The design starts as a helical minibinder of 67 residues, modelled against a YybH family protein from Actinomycetes.

Target: MEPMERVQYFFDAVNRKDADAALSCYEATAVLDLGPDGGTATGTDEVRDALAAFLTMEMELAGERELRSADGQLALTSLEWKASGADGEGNPITLTGKSTEVLRRQADGDWLMVLDSPWWIG

Starting binder: MKKKSLLYGARMMRSMLRQLAIQDAIKISEEELDELVEIIKKADTIEDQVEKFLDAISELQEIKKEQ

Folding the sequences together gives this model.
């Protein structure tokens, strides 16, 4: 699975509410950025805990870009995400942001996230 | 285990509220941010936490529309 396909698979897993599939997109030692006030989640157990609220949202993606390192071992992805939900009265709520991911090529040619930052800078 | 997911959720939600303020999608003071995060921390389930978070955003966006 190519880097951007891996990222799309992750968001598809979120939209299915499939926590194990979403979590399978990360290396066991991956770091998830929880934002400027949130610190980080490191490793499988912490990332699973951090994804719990995120899995309640519906996600749409746009503006996908990918760069690869010259040795082909790392990829940088960026995209715009839109998260949709509803408040307690059923009113629709929409959040937007930009994410950046670093993926590493695995021995079998697959790609997994090693760094994930869903946060907007700018 | 549930308690840890709620802790991580609250940390992420604080960051999201600040990002929305930076994006000029909401207006919120530091005191208001601290108060909302305390409400979010009182959640007993992930679903309740997300509802409190989305309720807060809805209210703040409604206030902004009046401007």
């Amino acid at each position: 699975m190519e880097p951007m396909e891996r990222v799309q698979y992750f968001f598809d897993a979120v939209n299915r509410k499939d926590a194990d599939a979403a979590l399978s997109c990360y290396e066991a030692t991956a770091v998830l950025d929880l934002g400027p006030d949130g610190g980080t989640a490191t490793g499988t157990d912490e990332v699973r805990d951090a994804l719990a609220a995120f899995l309640t949202m519906e996600m749409e993606l746009a503006g996908e870009r990918e760069l690869r390192s010259a040795d082909g071992q790392l990829a940088l992805t960026s995209l715009e995400w839109k998260a949709s939900g509803a408040d307690g009265e059923g009113n629709p709520i929409t959040l937007t942001g930009k994410s950046t991911e670093v993926l590493r090529r695995q021995a079998d040619g697959d790609w997994l996230m090693v760094l994930d930052s869903p946060w907007w800078i700018g | 285990m549930k308690k840890k997911s709620l802790l991580y959720g609250a940390r992420m939600m604080r960051s999201m509220l600040r990002q929305l303020a930076i994006q000029d999608a909401i207006k919120i003071s530091e005191e208001e941010l601290d108060e909302l995060v305390e409400i979010i921390k009182k959640a007993d389930t992930i679903e309740d936490q997300v509802e409190k978070f989305l309720d807060a955003i809805s209210e703040l966006q409604e206030i902004k529309k009046e401007q």

The binder meets the target through its first and third helices. The first lies along the target loop from Leu34 to Gly38 and reaches the target's Trp81 and Trp119. The third rests against the target's Ala52, Ala53 and Thr56, and the region from Gly85 to Leu95.

All structures and binding effects here come from computation, and none has been measured. Each variant makes one substitution in the reference, meaning the best design so far, and is compared with it.

## Variant 1: M12H

The binder's Met12, on the first helix, nestles against the target's Leu34, Ala50 and Trp119. M12H is expected to weaken binding greatly. The binder adopts a different pose, with His12 only grazing the target's Asp33, Gly35 and Ile121. A polar ring probably suits this hydrophobic patch poorly, and Met12 stays.

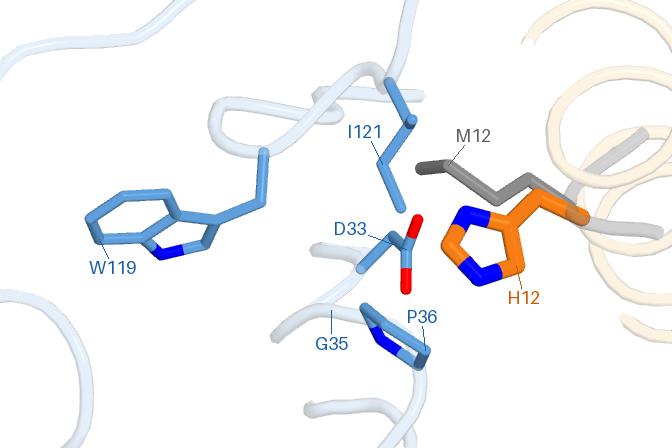
M12H near the target's Asp33, Gly35 and Ile121, with the binders superimposed, the old side chain gray, the new one orange and target residues blue. Here and below, any dashes link polar atoms that lie close in one sampled model; some don't hold up in repeat predictions, and the text doesn't count them.

## Variant 2: M13L

Next door, the binder's Met13 just brushes the target's Ala53. From what the model says, M13L likely diminishes binding. Leu13 finds no lasting partner, and the binder's Arg11 loses its hydrogen bond to the backbone of target Thr40. Branching may nudge the helix, though the contacts at position 13 explain little. Met13 is retained.

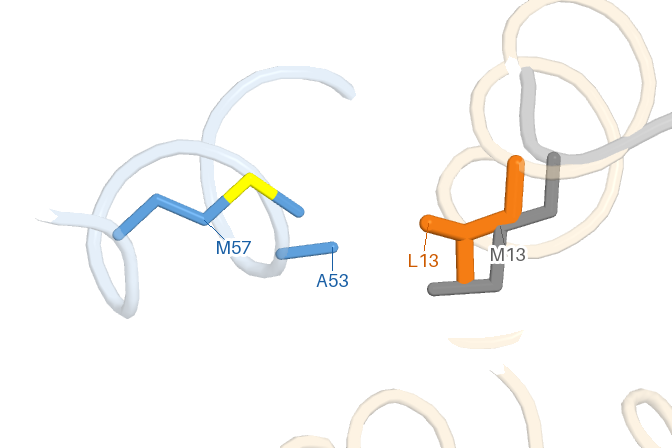
M13L beside the target's Ala53 and Met57.

## Variant 3: M12V

Valine now replaces Met12 against the target's Leu34, Ala50 and Trp119. If M12V is applied to the binder, binding is predicted to go down. Val12 keeps those partners and adds target Phe54, but the binder's Arg11 loses its backbone hydrogen bonds to target Gly38 and Thr40. A short side chain may reach the patch only by pulling the helix out of place. The reference is unchanged.

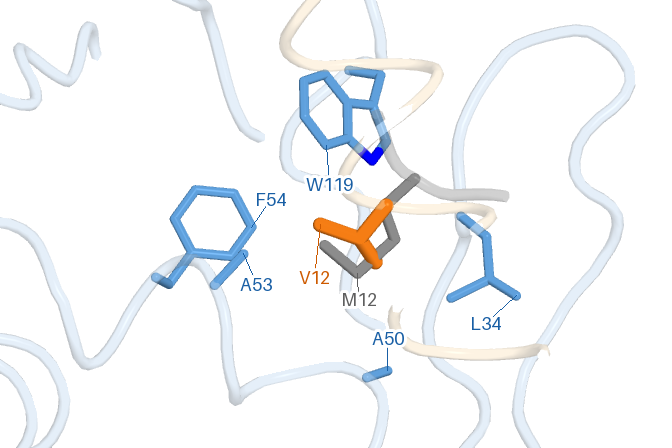
M12V among the target's Leu34, Ala50, Phe54 and Trp119.

## Variant 4: I57M

On the third helix, the binder's Ile57 leans on the target's Leu95. In the prediction, I57M appears to impair binding severely. The pose shifts, the new methionine only skims target Leu74, and the binder's Tyr8 lets go of target Leu34 and Asp49. Isoleucine's compact shape may help seat the binder, and it stays.

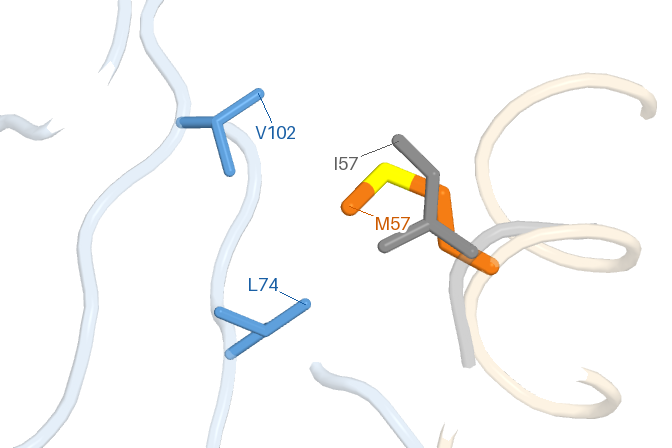
I57M near the target's Leu74 and Val102, with the old binder laid onto the new pose.

## Variant 5: R14Y

The binder's Arg14 forms a salt bridge with Asp37 in the target loop. R14Y is expected to weaken binding. Tyr14 still touches Asp37 but cannot pair with its charge, and the binder's Ser15 loses a hydrogen bond to that residue's backbone. The loop seems to favor a positive partner, so Arg14 remains.

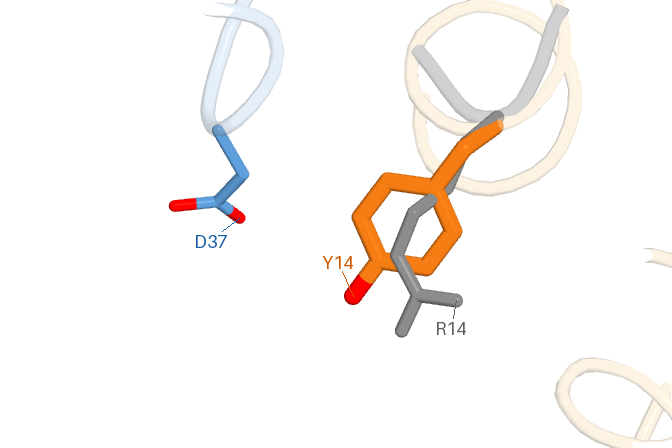
R14Y next to the target's Asp37.

## Variant 6: F53Q

The binder's Phe53, on the third helix, sits against the target's Leu95. From what the model says, F53Q likely diminishes binding sharply. The variant cannot be placed reliably, so there are no new contacts to read. A polar amide is plausibly a poor stand-in for a hydrophobic ring, and Phe53 is kept.

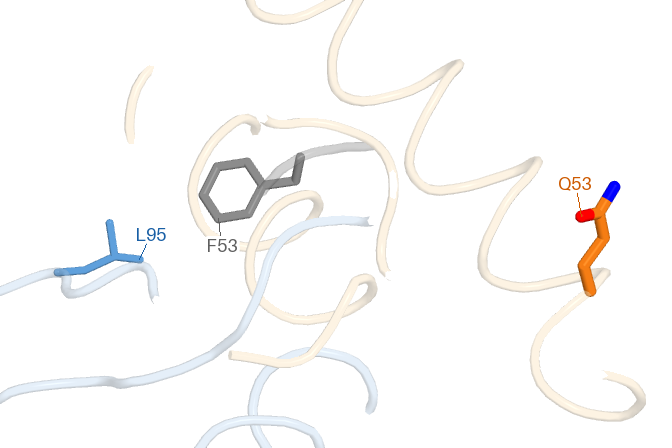
F53Q near the target's Leu95, with the variant laid onto the earlier pose.

## Variant 7: Q19L

The binder's Gln19 hydrogen-bonds to the backbone of the target's Trp120. If Q19L is applied, predicted binding stays about flat. Leu19 settles against target Trp81, Leu95 and Trp119, while the pose shifts and the binder's Tyr8 and Arg11 lose some contacts. The hydrophobic gains may simply offset the losses. The substitution is not carried forward.

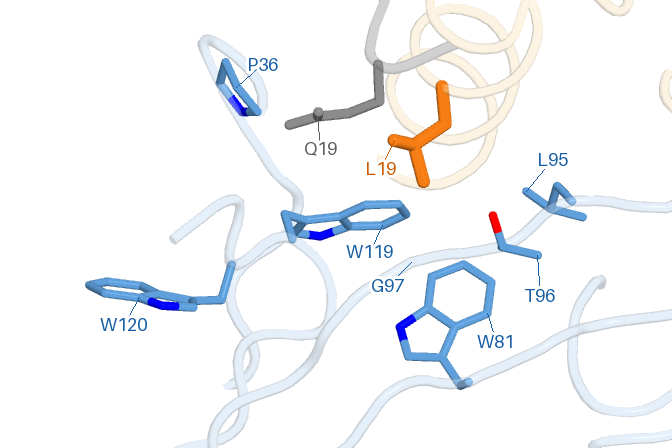
Q19L with the target's Trp81, Leu95, Trp119 and Trp120.

## Variant 8: S58M

The binder's Ser58 makes a hydrogen bond to the target's Asp87. S58M appears to have little effect on modelled binding. Met58 gives up that bond and lies against target Ile93, which the binder's Ile57 now also reaches. This looks like an even trade of polar for nonpolar contact, and the reference keeps Ser58.

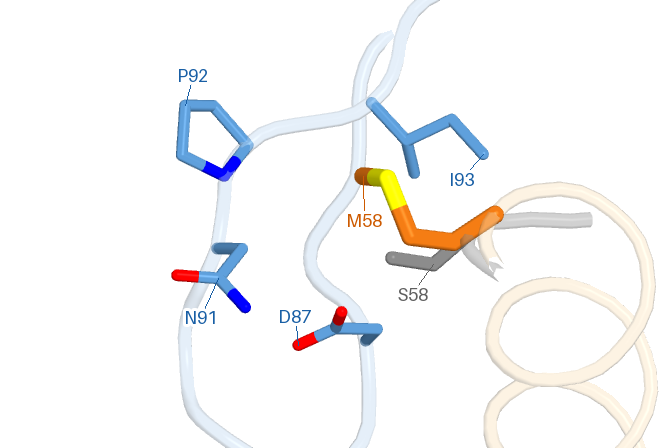
S58M near the target's Asp87 and Ile93.

## Variant 9: R18E

One helical turn beyond Arg14, the binder's Arg18 also forms a salt bridge with the target's Asp37. R18E is expected to weaken binding greatly. No dependable pose emerges. Losing the positive charge is the likely cause, perhaps compounded by repulsion between glutamate and aspartate. Arg18 stays.

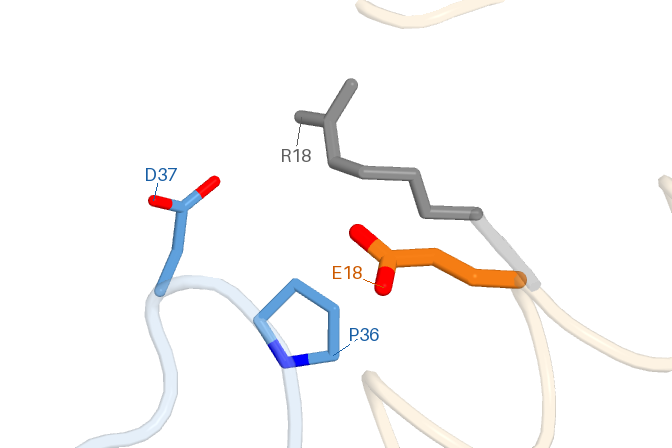
R18E beside the target's Pro36 and Asp37.

## Variant 10: M12W

Tryptophan takes the place of Met12, whose target partners are Leu34, Ala50 and Trp119. From what the model says, M12W likely enhances binding. Trp12 touches target Leu34, Ala53, Phe54 and Trp119, and hydrogen-bonds to the backbone of Ala50. The binder's Met16 also reaches target Leu95.

Taken with histidine and valine, this suggests a site that wants both bulk and hydrophobicity. Tryptophan offers a broad nonpolar surface, with a ring NH available for hydrogen bonding. This variant becomes the reference.

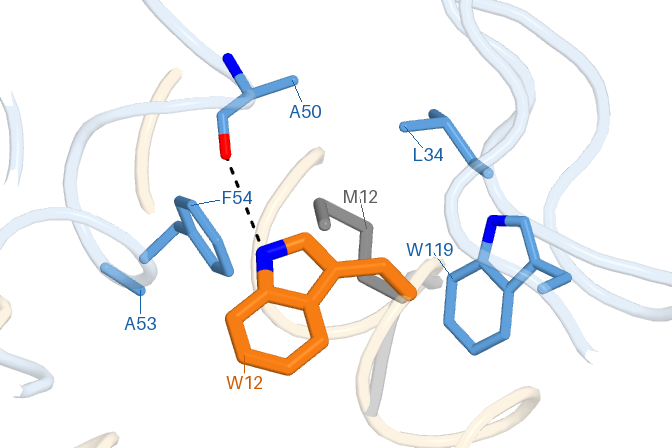
M12W among the target's Leu34, Ala50, Ala53, Phe54 and Trp119.

## Variant 11: I57L

In the new reference, the binder's Ile57 only lightly touches the target's Ile93 and Leu95. If I57L is applied, predicted binding drops steeply. Leu57 has no stable target contact, the pose shifts, and the binder's Trp12 loses its hydrogen bond to target Ala50. Since methionine also displaces the binder, isoleucine's branch close to the backbone may matter, though such light contacts hardly explain the size of the effect. Ile57 remains.

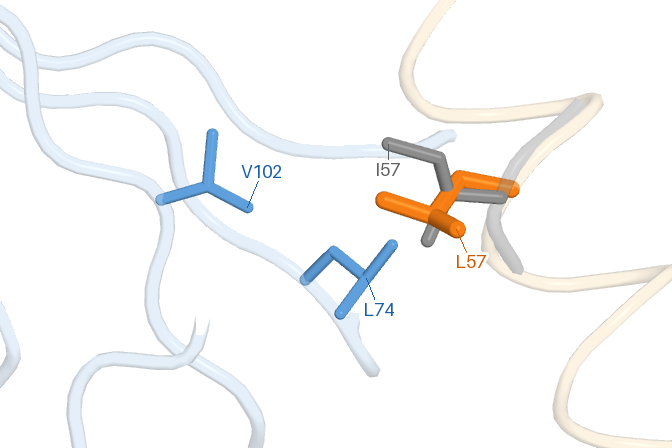
I57L near the target's Leu74 and Val102, with the old binder laid onto the new pose.

## Variant 12: D55Y

The binder's Asp55 hydrogen-bonds to the backbone of target Gly88 and sits near the like charge of target Asp87. D55Y appears to leave predicted binding about the same. Tyr55 rests against target Asp87 and Glu89, but the Gly88 bond goes, as does the one between binder Ser58 and Asp87. Those losses may cancel any relief from repulsion. The substitution is set aside.

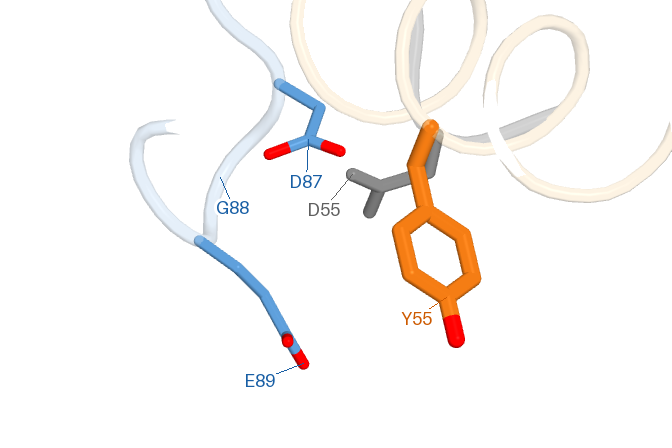
D55Y with the target's Asp87, Gly88 and Glu89.

## Variant 13: S5Y

Near the start of the first helix, the binder's Ser5 lies against the target's Asp49. S5Y is expected to weaken binding substantially. The model no longer settles on a trustworthy arrangement. There may be too little room for a large ring here, and the reference keeps serine.

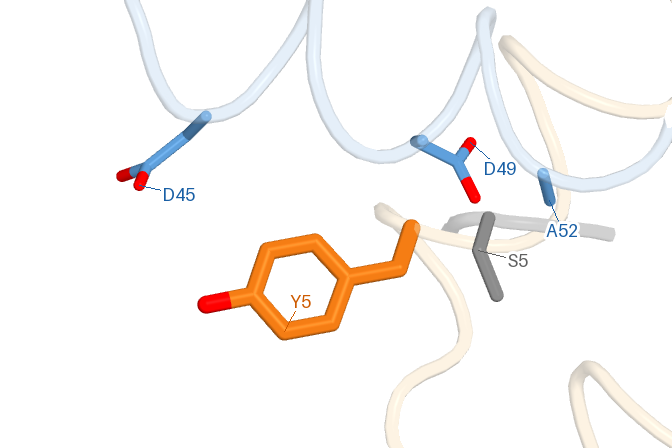
S5Y near the target's Asp45, Asp49 and Ala52.

## Variant 14: R11K

The binder's Arg11 hydrogen-bonds to the backbone of the target's Gly38 and Thr40. From what the model says, R11K likely has little effect on binding. Lys11 lacks those bonds but lies along target Leu34 and Gly38. Elsewhere, the binder's Trp12 and Phe53 pick up target Met57, while its Leu54 loses Gly85 and Ala86. The changes seem to balance, and Arg11 is retained.

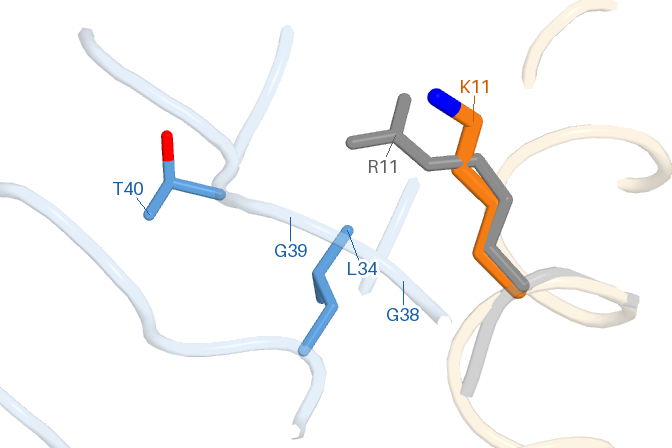
R11K beside the target's Leu34, Gly38 and Thr40.

## Variant 15: Q61N

Late in the third helix, the binder's Gln61 makes only glancing contact with the target's Ile93. If Q61N is applied, binding is predicted to go up. Asn61 has no consistent target contact of its own, but the binder's Phe53 gains target Met57 and its Ile57 closes on target Ile93. The shorter side chain may let the helix settle, although the same gains accompany R11K without benefit, so they are an incomplete explanation. Q61N joins M12W in the reference.

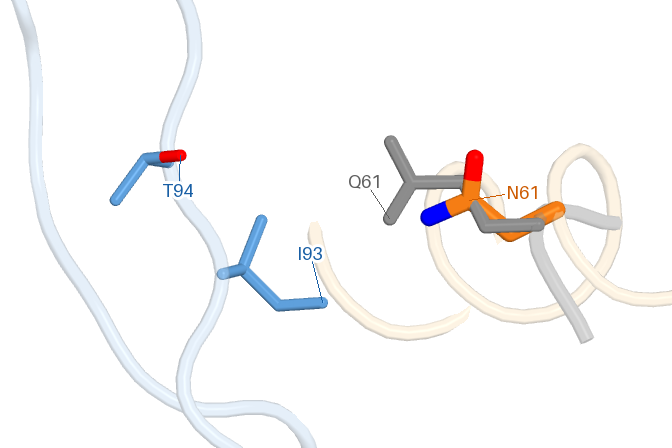
Q61N near the target's Ile93 and Thr94.

## Variant 16: R18V

This time valine replaces Arg18, the binder's salt-bridge partner for target Asp37. R18V appears to impair modelled binding severely. As with glutamate, the binder's position becomes uncertain. Because a neutral residue also fares poorly, repulsion alone is unlikely to explain the earlier result, and arginine's charge and reach probably matter in themselves. Arg18 is kept.

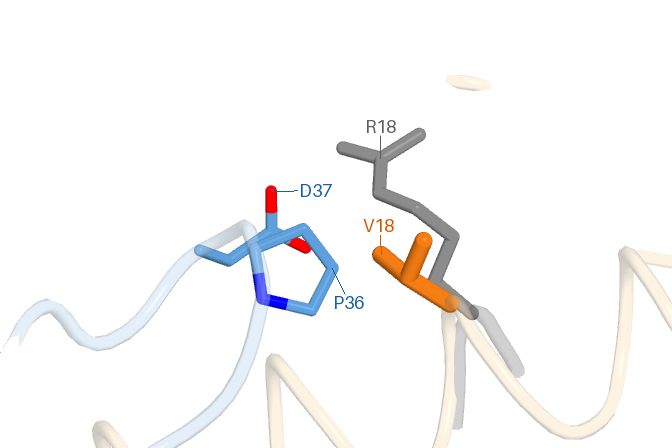
R18V near the target's Pro36 and Asp37, with the variant laid onto the earlier pose.

## Variant 17: Y8I

The binder's Tyr8 spreads across the target's Leu34, Ala41, Glu46, Asp49 and Ala50, hydrogen-bonding to Glu46. Y8I is expected to weaken binding greatly. Ile8 keeps most of these neighbors but loses Ala41 and the hydrogen bond. The pose shifts, loosening the binder's Arg14 and Ser15 from the target loop. Tyrosine's long ring and hydroxyl probably hold the helix in register, and it stays.

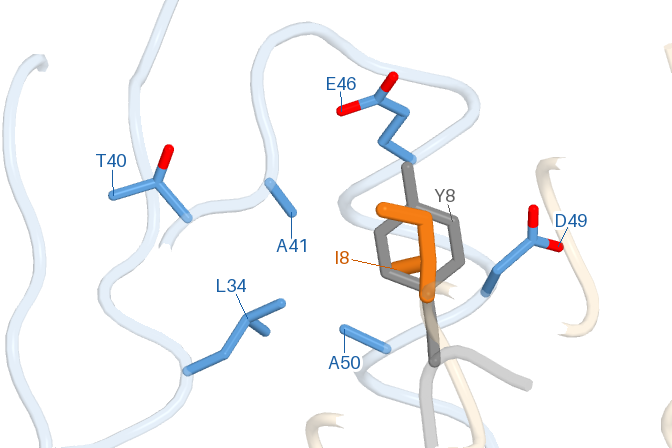
Y8I among the target's Leu34, Ala41, Glu46, Asp49 and Ala50.

## Variant 18: F53W

The binder's Phe53 now touches both Met57 and Leu95 on the target. From what the model says, F53W likely diminishes binding sharply. Trp53 keeps Met57 but loses Leu95, and the binder's Leu54 parts from target Gly85. A new hydrogen bond from binder Gln23 to target Thr96 does not make up the difference. With glutamine also disfavored, this spot seems to need a nonpolar group of about phenylalanine's size. The reference stands.

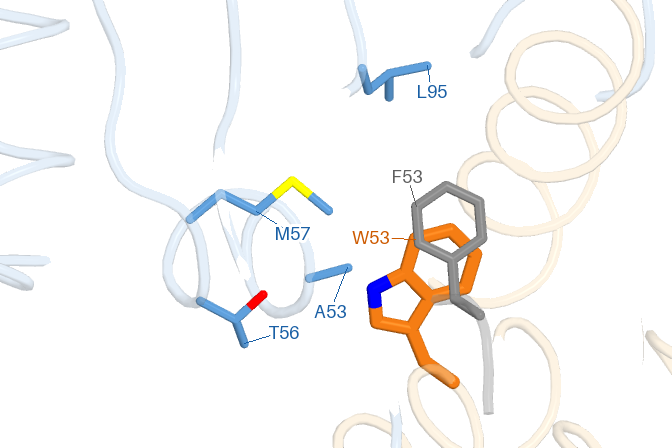
F53W with the target's Ala53, Thr56, Met57 and Leu95.

## What the target wants

The best design carries M12W and Q61N. It is predicted to bind far better than the start, and its interface is modelled with confidence.

Final binder: MKKKSLLYGARWMRSMLRQLAIQDAIKISEEELDELVEIIKKADTIEDQVEKFLDAISELNEIKKEQ

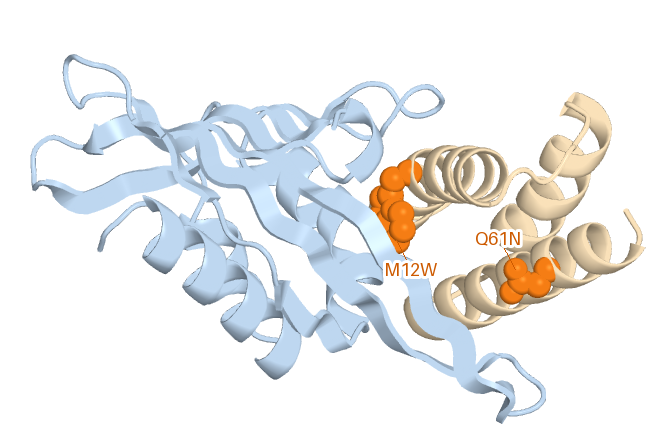
The whole final complex, with the target pale blue, the binder pale orange and the substituted side chains as orange spheres.

On the binder's first helix, the predictions favor a large hydrophobic residue at position 12, with tryptophan the best tried against the target's Leu34, Ala53 and Phe54. They favor Tyr8 for its ring and its hydrogen bond to target Glu46, and arginines at 14 and 18 for the target's Asp37. Binder position 5 does better with serine than with bulky tyrosine, and 13 with methionine than with leucine.

On the third helix, the predictions favor the binder's Phe53 and Ile57 against the target's hydrophobic Met57, Ile93 and Leu95, with the shorter asparagine at 61. Binder positions 11, 19, 55 and 58 each tolerate the one replacement tried, without a clear gain.

The changes to avoid, by these predictions, are removing the positive charges facing target Asp37, putting a small or polar residue at binder position 12, and replacing Tyr8 with a shorter aliphatic side chain. At binder positions 53 and 57, even chemically similar replacements are disfavored, which suggests that shape counts as much as hydrophobicity.